Side-chain swaps in a minibinder against a chemotaxis protein methyltransferase

The target was a chemotaxis protein methyltransferase from Alphaproteobacteria.

Target sequence: MTASSLALRPTGGADDGDRIDDSSFSRIATLVNRQTGIRLPPSKRLMVEARLRRRVRACGQPNLAAYCRFLFQEGGLDREALHLIDVVTTNKTDFFRESDHFRFLAGPGLDAMLGRAGGGRRTRLKLWSAASSIGAEAYTIAMVLAEAAARGPGFDFTVLGTDISTAVLAHAKMAIYPTAFAAPVPEGLRHRYFMEARDPVRQEVRVVPELRARVSFARLNLMDTRYAVDSDFDAIFLRNVLIYFERDVQIAVVGRLIRHIRPGGFLFLGHSESGIAAELPLRQLAPATFQVE

Starting binder sequence: MSEMEKLINASEEAGKDFARLLRERGNLEEYFELTYTVTVEGKEYTVIISYNPDDMGFLTLEVYTADGKFVLVDELNQEGEPLYVRIA

All structures and outcomes described here were computed, and none rests on a measurement.

The first candidate made the swaps D55Y/P82Y in the starting binder's loops, where Asp55 formed salt bridges with target Arg206 and Arg212, and Pro82 rested against target Arg198. Predicted binding was far weaker, and the starting design remained the current lead. The candidate could not be placed reliably on the target, so its contacts were unknown. Lost charge pairing or the bulk of the tyrosines may have been responsible.

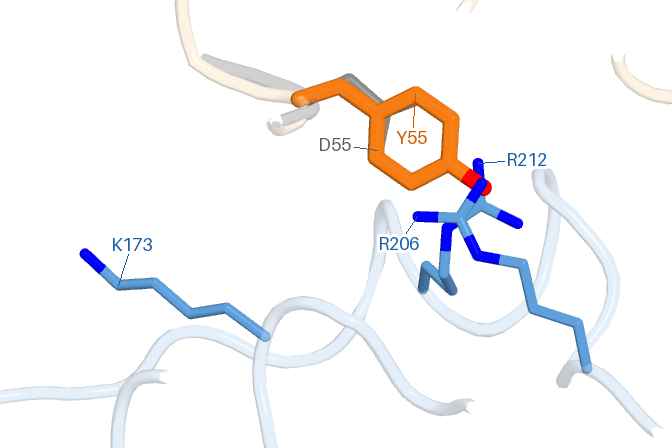
D55Y is laid onto the starting design's pose, with the old side chain in gray, the new one in orange, and target Lys173, Arg206 and Arg212 in blue. Each close-up shows one of several predicted models, with close polar atoms joined by dashes; some don't hold up in repeat predictions, and the text doesn't count them.

V73A/L83I changed binder Val73, which lay against target Met195 and Pro209, and Leu83, whose backbone hydrogen-bonded to that of target Arg198. The predicted effect was strongly negative, and the swaps were dropped. Again no dependable binding geometry emerged. Alanine offers less nonpolar surface, and isoleucine branches close to the backbone, where it might disturb strand pairing, but neither explanation was isolated.

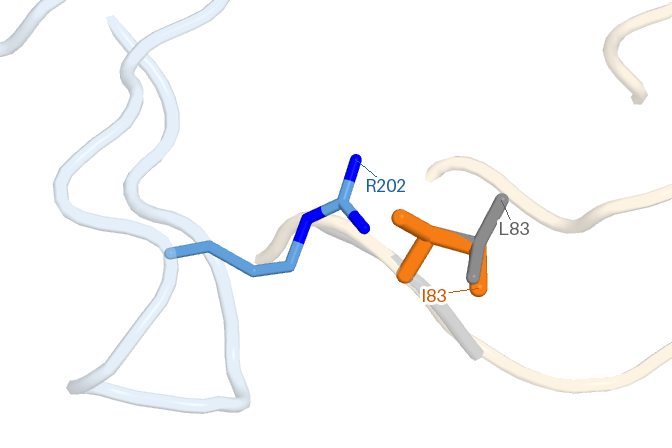
L83I is shown with target Arg202.

D74A/P82I altered binder strand residue Asp74, which formed a salt bridge with target Arg198, and Pro82, which touched the same arginine. Predicted affinity was higher, and this candidate became the current lead. Ile82 kept the contact with Arg198, while Ala74 only grazed target Met195. Binder Asn9 gained a hydrogen bond to Arg198, and binder Val85 ceased to touch it. The arginine may have settled into a better arrangement that outweighed the lost salt bridge, although neither swap could be credited alone.

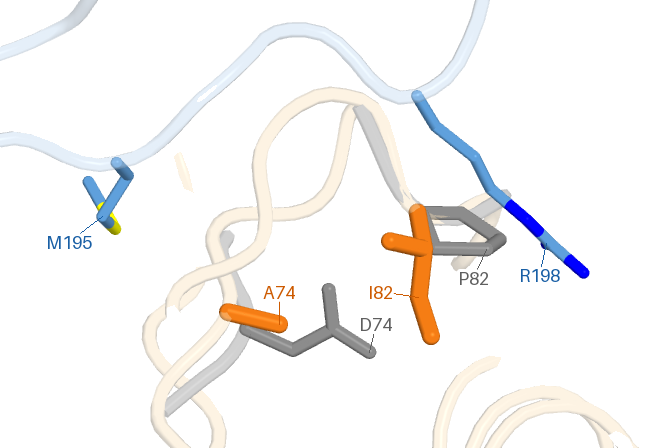
D74A/P82I is shown with target Met195 and Arg198.

M56E/E75D replaced binder Met56, a loop residue touching target Lys173 and Met174, and Glu75, a strand residue that lay against target Met195, Arg206 and Pro209 and formed salt bridges with Arg206 and Arg212. The pair was expected to help and was carried forward. Glu56 made no lasting contact with the target, whereas Asp75 gave up only Pro209 and kept the salt bridges. A shorter side chain may have fitted more easily beside the arginines, but the contacts did not clearly explain the gain.

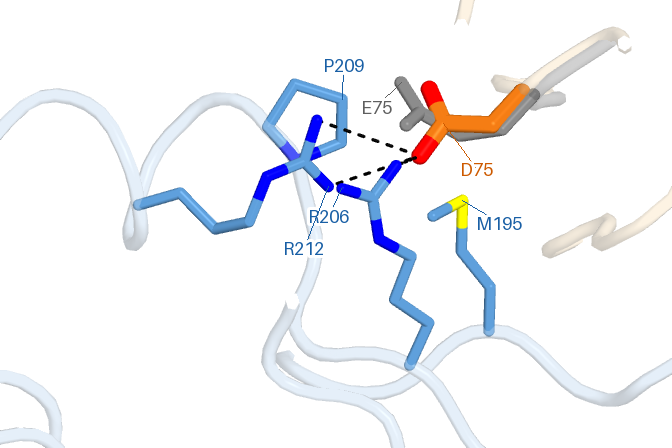
E75D is shown with target Met195, Arg206, Pro209 and Arg212.

D54I/L83F involved binder loop residue Asp54, linked to target Lys173 by a backbone hydrogen bond, and Leu83, paired with the backbone of target Arg198. Predicted binding was weaker than for the current lead, which was retained. Phe83 preserved the pairing, but Ile54 had no persistent target contact, and binder Tyr84 lost touch with target Val205. The loop may have changed shape, or the larger ring may have shifted its neighbor on the strand.

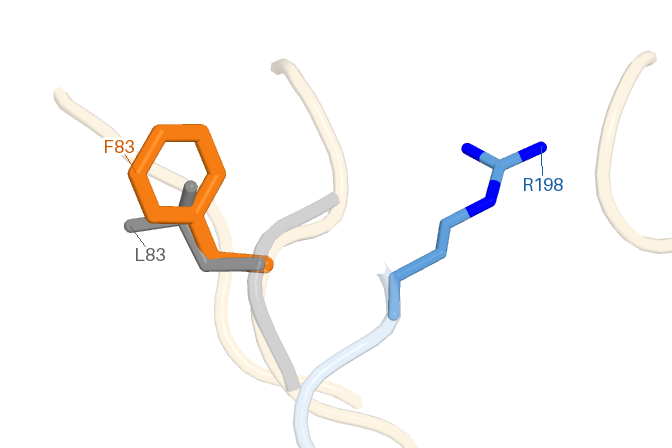
L83F is shown with target Arg198.

Y84V/V85F lay further along that binder strand. Tyr84 nestled among target Ile176, Met195, Glu196, Ala197, Val205 and Arg206 and hydrogen-bonded to Glu204, while Val85 paired its backbone with that of target Glu196. Predicted affinity was lower, and neither swap was kept. Val84 no longer reached Ile176, Val205 or Glu204. Phe85 held the backbone pairing and added contact with target Arg198, and binder Phe58 picked up target Ile176. These additions apparently failed to make up for the tyrosine's ring and hydroxyl.

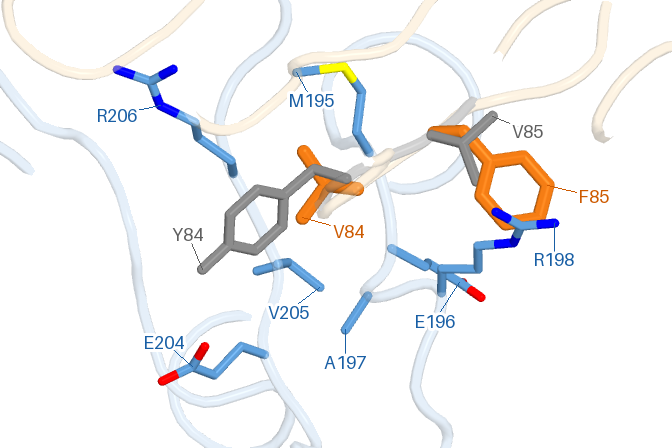
Y84V/V85F is shown with target residues including Glu196, Arg198, Glu204 and Val205.

V73A/D75N changed binder Val73, in contact with target Met195 and Pro209, and Asp75, the salt-bridge partner of target Arg206 and Arg212. The combination was expected to hurt, so the current lead stood. Asn75 hydrogen-bonded to those arginines instead, and Ala73 merely brushed Met195. Binder Thr60 also lost Pro209, and binder Asp54 lost its bond to target Lys173. Thinner cover over the nonpolar patch was a plausible cause, though it could not be separated from the change at position 75.

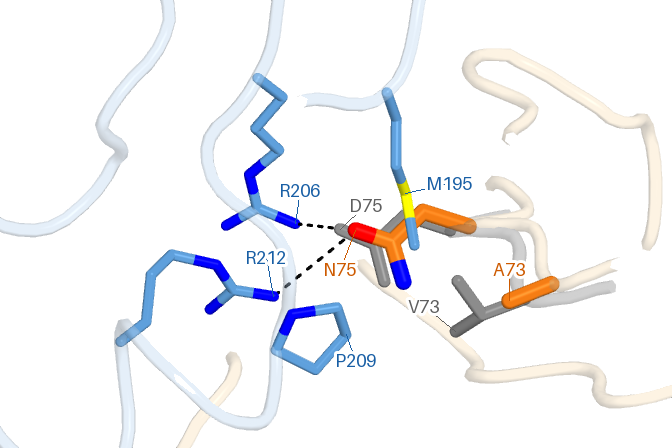
V73A/D75N is shown with target Met195, Arg206, Pro209 and Arg212.

I8V/R86E combined a swap at binder helix residue Ile8, in marginal contact with target Arg198, with one at strand residue Arg86, which hydrogen-bonded to the backbone of target His191 and Arg192 and leaned on Arg192 and Met195. Predicted affinity was much lower, and the candidate was set aside. Val8 remained marginal. Glu86 touched His191 and Met195 but lacked the hydrogen bonds and sat near target Glu196. A carboxylate cannot donate hydrogen bonds to backbone carbonyls as arginine can, and repulsion between the glutamates probably added to the cost.

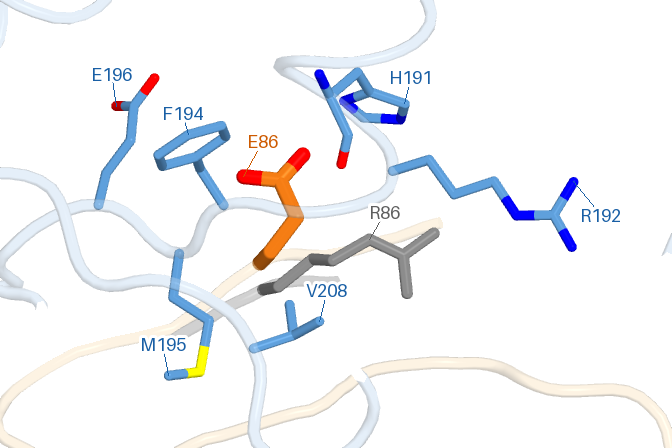
R86E is shown with target residues including His191, Arg192, Met195 and Glu196.

I8Y/Y84L replaced binder Ile8, at the fringe of target Arg198, and Tyr84, with its broad contacts and hydrogen bond to target Glu204. The predicted effect was negative, leaving the current lead in place. Tyr8 lay against Arg198 and hydrogen-bonded to it, while binder Asn9 lost its own bond there. Leu84 retained only target Glu196, Ala197 and Val205. As with valine, an aliphatic side chain seemed a poor substitute for Tyr84, although neither replacement was tested alone.

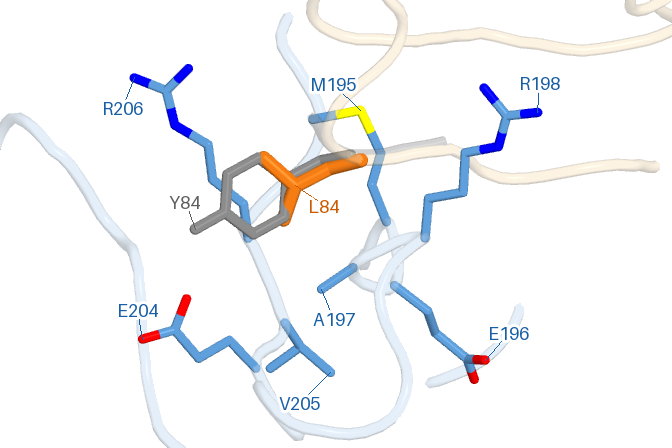
Y84L is shown with target residues including Met195, Glu196, Ala197, Glu204 and Val205.

F58N/A74I changed binder Phe58, whose ring extended from a loop onto target Met174 and Arg206, and Ala74, which skimmed target Met195. Predicted binding was much weaker, and the swaps were discarded. Asn58 scarcely reached the ring's former partners, and Ile74 gained nothing over alanine. Binder Glu56 now touched Met174, but binder Asn9 and Glu12 lost their hydrogen bond and salt bridge, respectively, to target Arg198. Both the missing aromatic surface and disruption around Arg198 may have contributed.

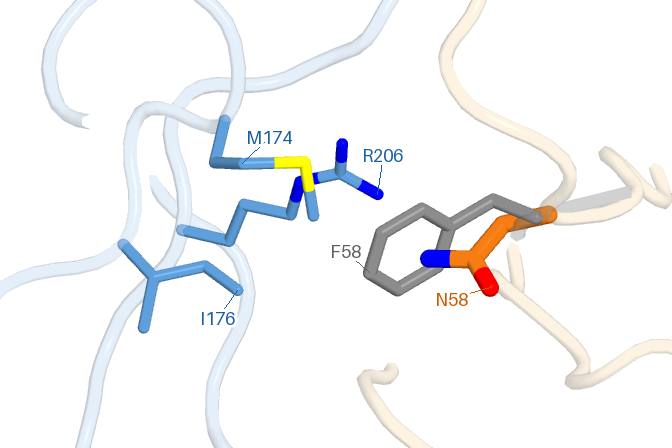
F58N is shown with target Met174, Ile176 and Arg206.

The single swap R86D removed the binder arginine that bonded to the backbone of target His191 and Arg192. Predicted affinity was lower, and Arg86 stayed. Asp86 touched target Phe194 and Met195 without forming those hydrogen bonds. With no accompanying swap, this result supported the inference that the site suits a long, positively charged donor better than an acid.

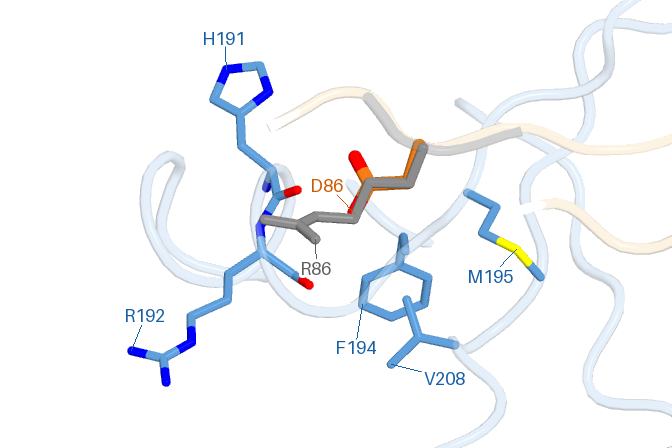
R86D is shown with target His191, Arg192, Phe194, Met195 and Val208.

I82V shortened the binder loop residue that rested on target Arg198. Predicted binding was essentially unchanged, and the current lead kept Ile82. Valine made the same contact, which suggested that isoleucine's extra carbon contributed little.

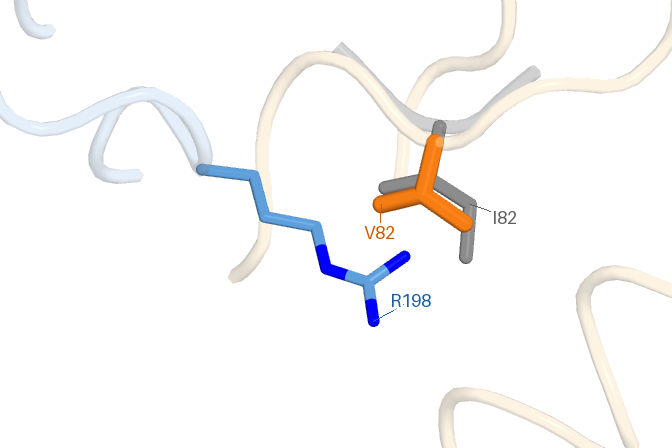
I82V is shown with target Arg198.

D75H replaced binder Asp75, which touched target Met195 and Arg206 and paired its charge with Arg206 and Arg212. The swap was expected to hurt considerably and was not adopted. His75 hydrogen-bonded to the arginines and reached target Pro209, while binder Thr60 lost Pro209 and binder Asp54 lost its bond to target Lys173. The ring may have crowded this site while offering no negative charge in compensation.

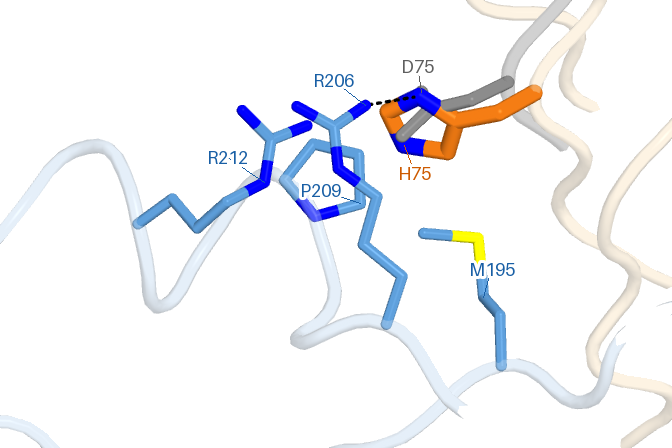
D75H is shown with target Met195, Arg206, Pro209 and Arg212.

D75S exchanged the same binder aspartate, with its salt bridges to target Arg206 and Arg212, for serine. Predicted binding was stronger, making this candidate the current lead. Ser75 made only a hydrogen bond to Arg206, and the bond from binder Asp54 to target Lys173 was again absent, so the contacts alone did not account for the gain. A small polar group may fit with less strain and cost less to remove from water than a carboxylate, particularly with binder Asp55 still pairing with the arginines.

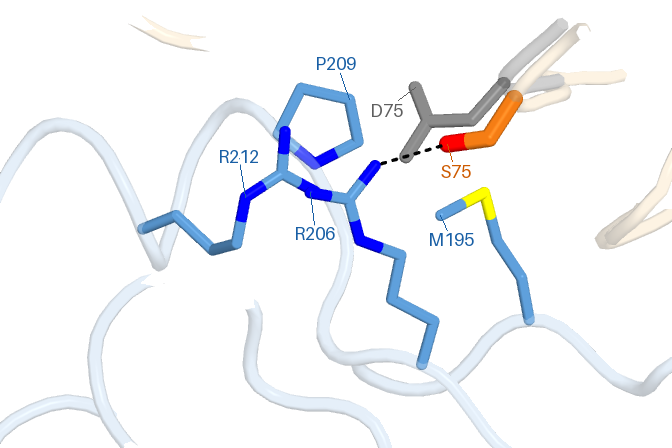
D75S is shown with target Met195, Arg206, Pro209 and Arg212.

L34A/V85I changed binder strand residue Leu34, which had no regular contact with the target, and Val85, paired with the backbone of target Glu196. The predicted effect was about neutral, and the swaps were not carried forward. Ala34 remained out of contact and Ile85 preserved the pairing, consistent with a backbone interaction that tolerates a similar side chain.

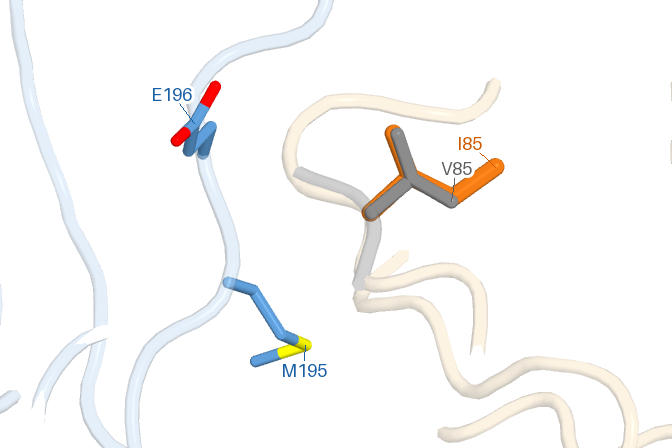
V85I is shown with target Met195 and Glu196.

The best design overall was the D75S candidate, which differed from the start by M56E/D74A/E75S/P82I. Its predicted affinity was far higher than that of the starting design, and its interface was modelled with confidence.

Final binder sequence: MSEMEKLINASEEAGKDFARLLRERGNLEEYFELTYTVTVEGKEYTVIISYNPDDEGFLTLEVYTADGKFVLVASLNQEGEILYVRIA

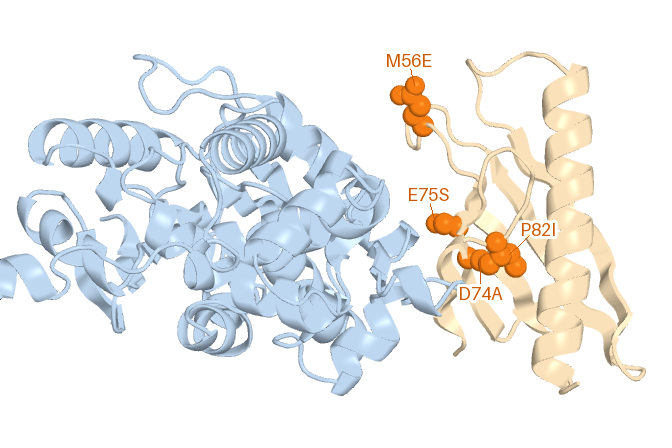
The whole final complex is shown with the target in pale blue, the binder in pale orange and the side chains that differ from the start as orange spheres.

Taken together, the predictions favored a binder strand whose backbone, at positions 83 and 85, paired with target Arg198 and Glu196. On that strand they favored Tyr84, for its broad ring contacts and hydrogen bond to target Glu204, and Arg86, as a donor to the backbone of target His191 and Arg192. The preferred designs covered target Met174 with the aromatic binder Phe58, and the target's Met195 and Pro209 patch with binder Val73, assisted by Thr60. They surrounded target Arg198 with a polar Asn9, an acidic Glu12 and isoleucine or valine at binder position 82, with a small residue at 74. Against target Arg206 and Arg212, they kept the binder's negative charge at Asp55 and did best with a small, neutral serine at 75.

Single swaps in the binder argued against histidine at 75 and aspartate at 86. Less directly, through paired swaps, the predictions disfavored glutamate at 86, removing the rings at 58 or 84, trimming Val73, replacing Leu83, and placing tyrosines at 55 and 82.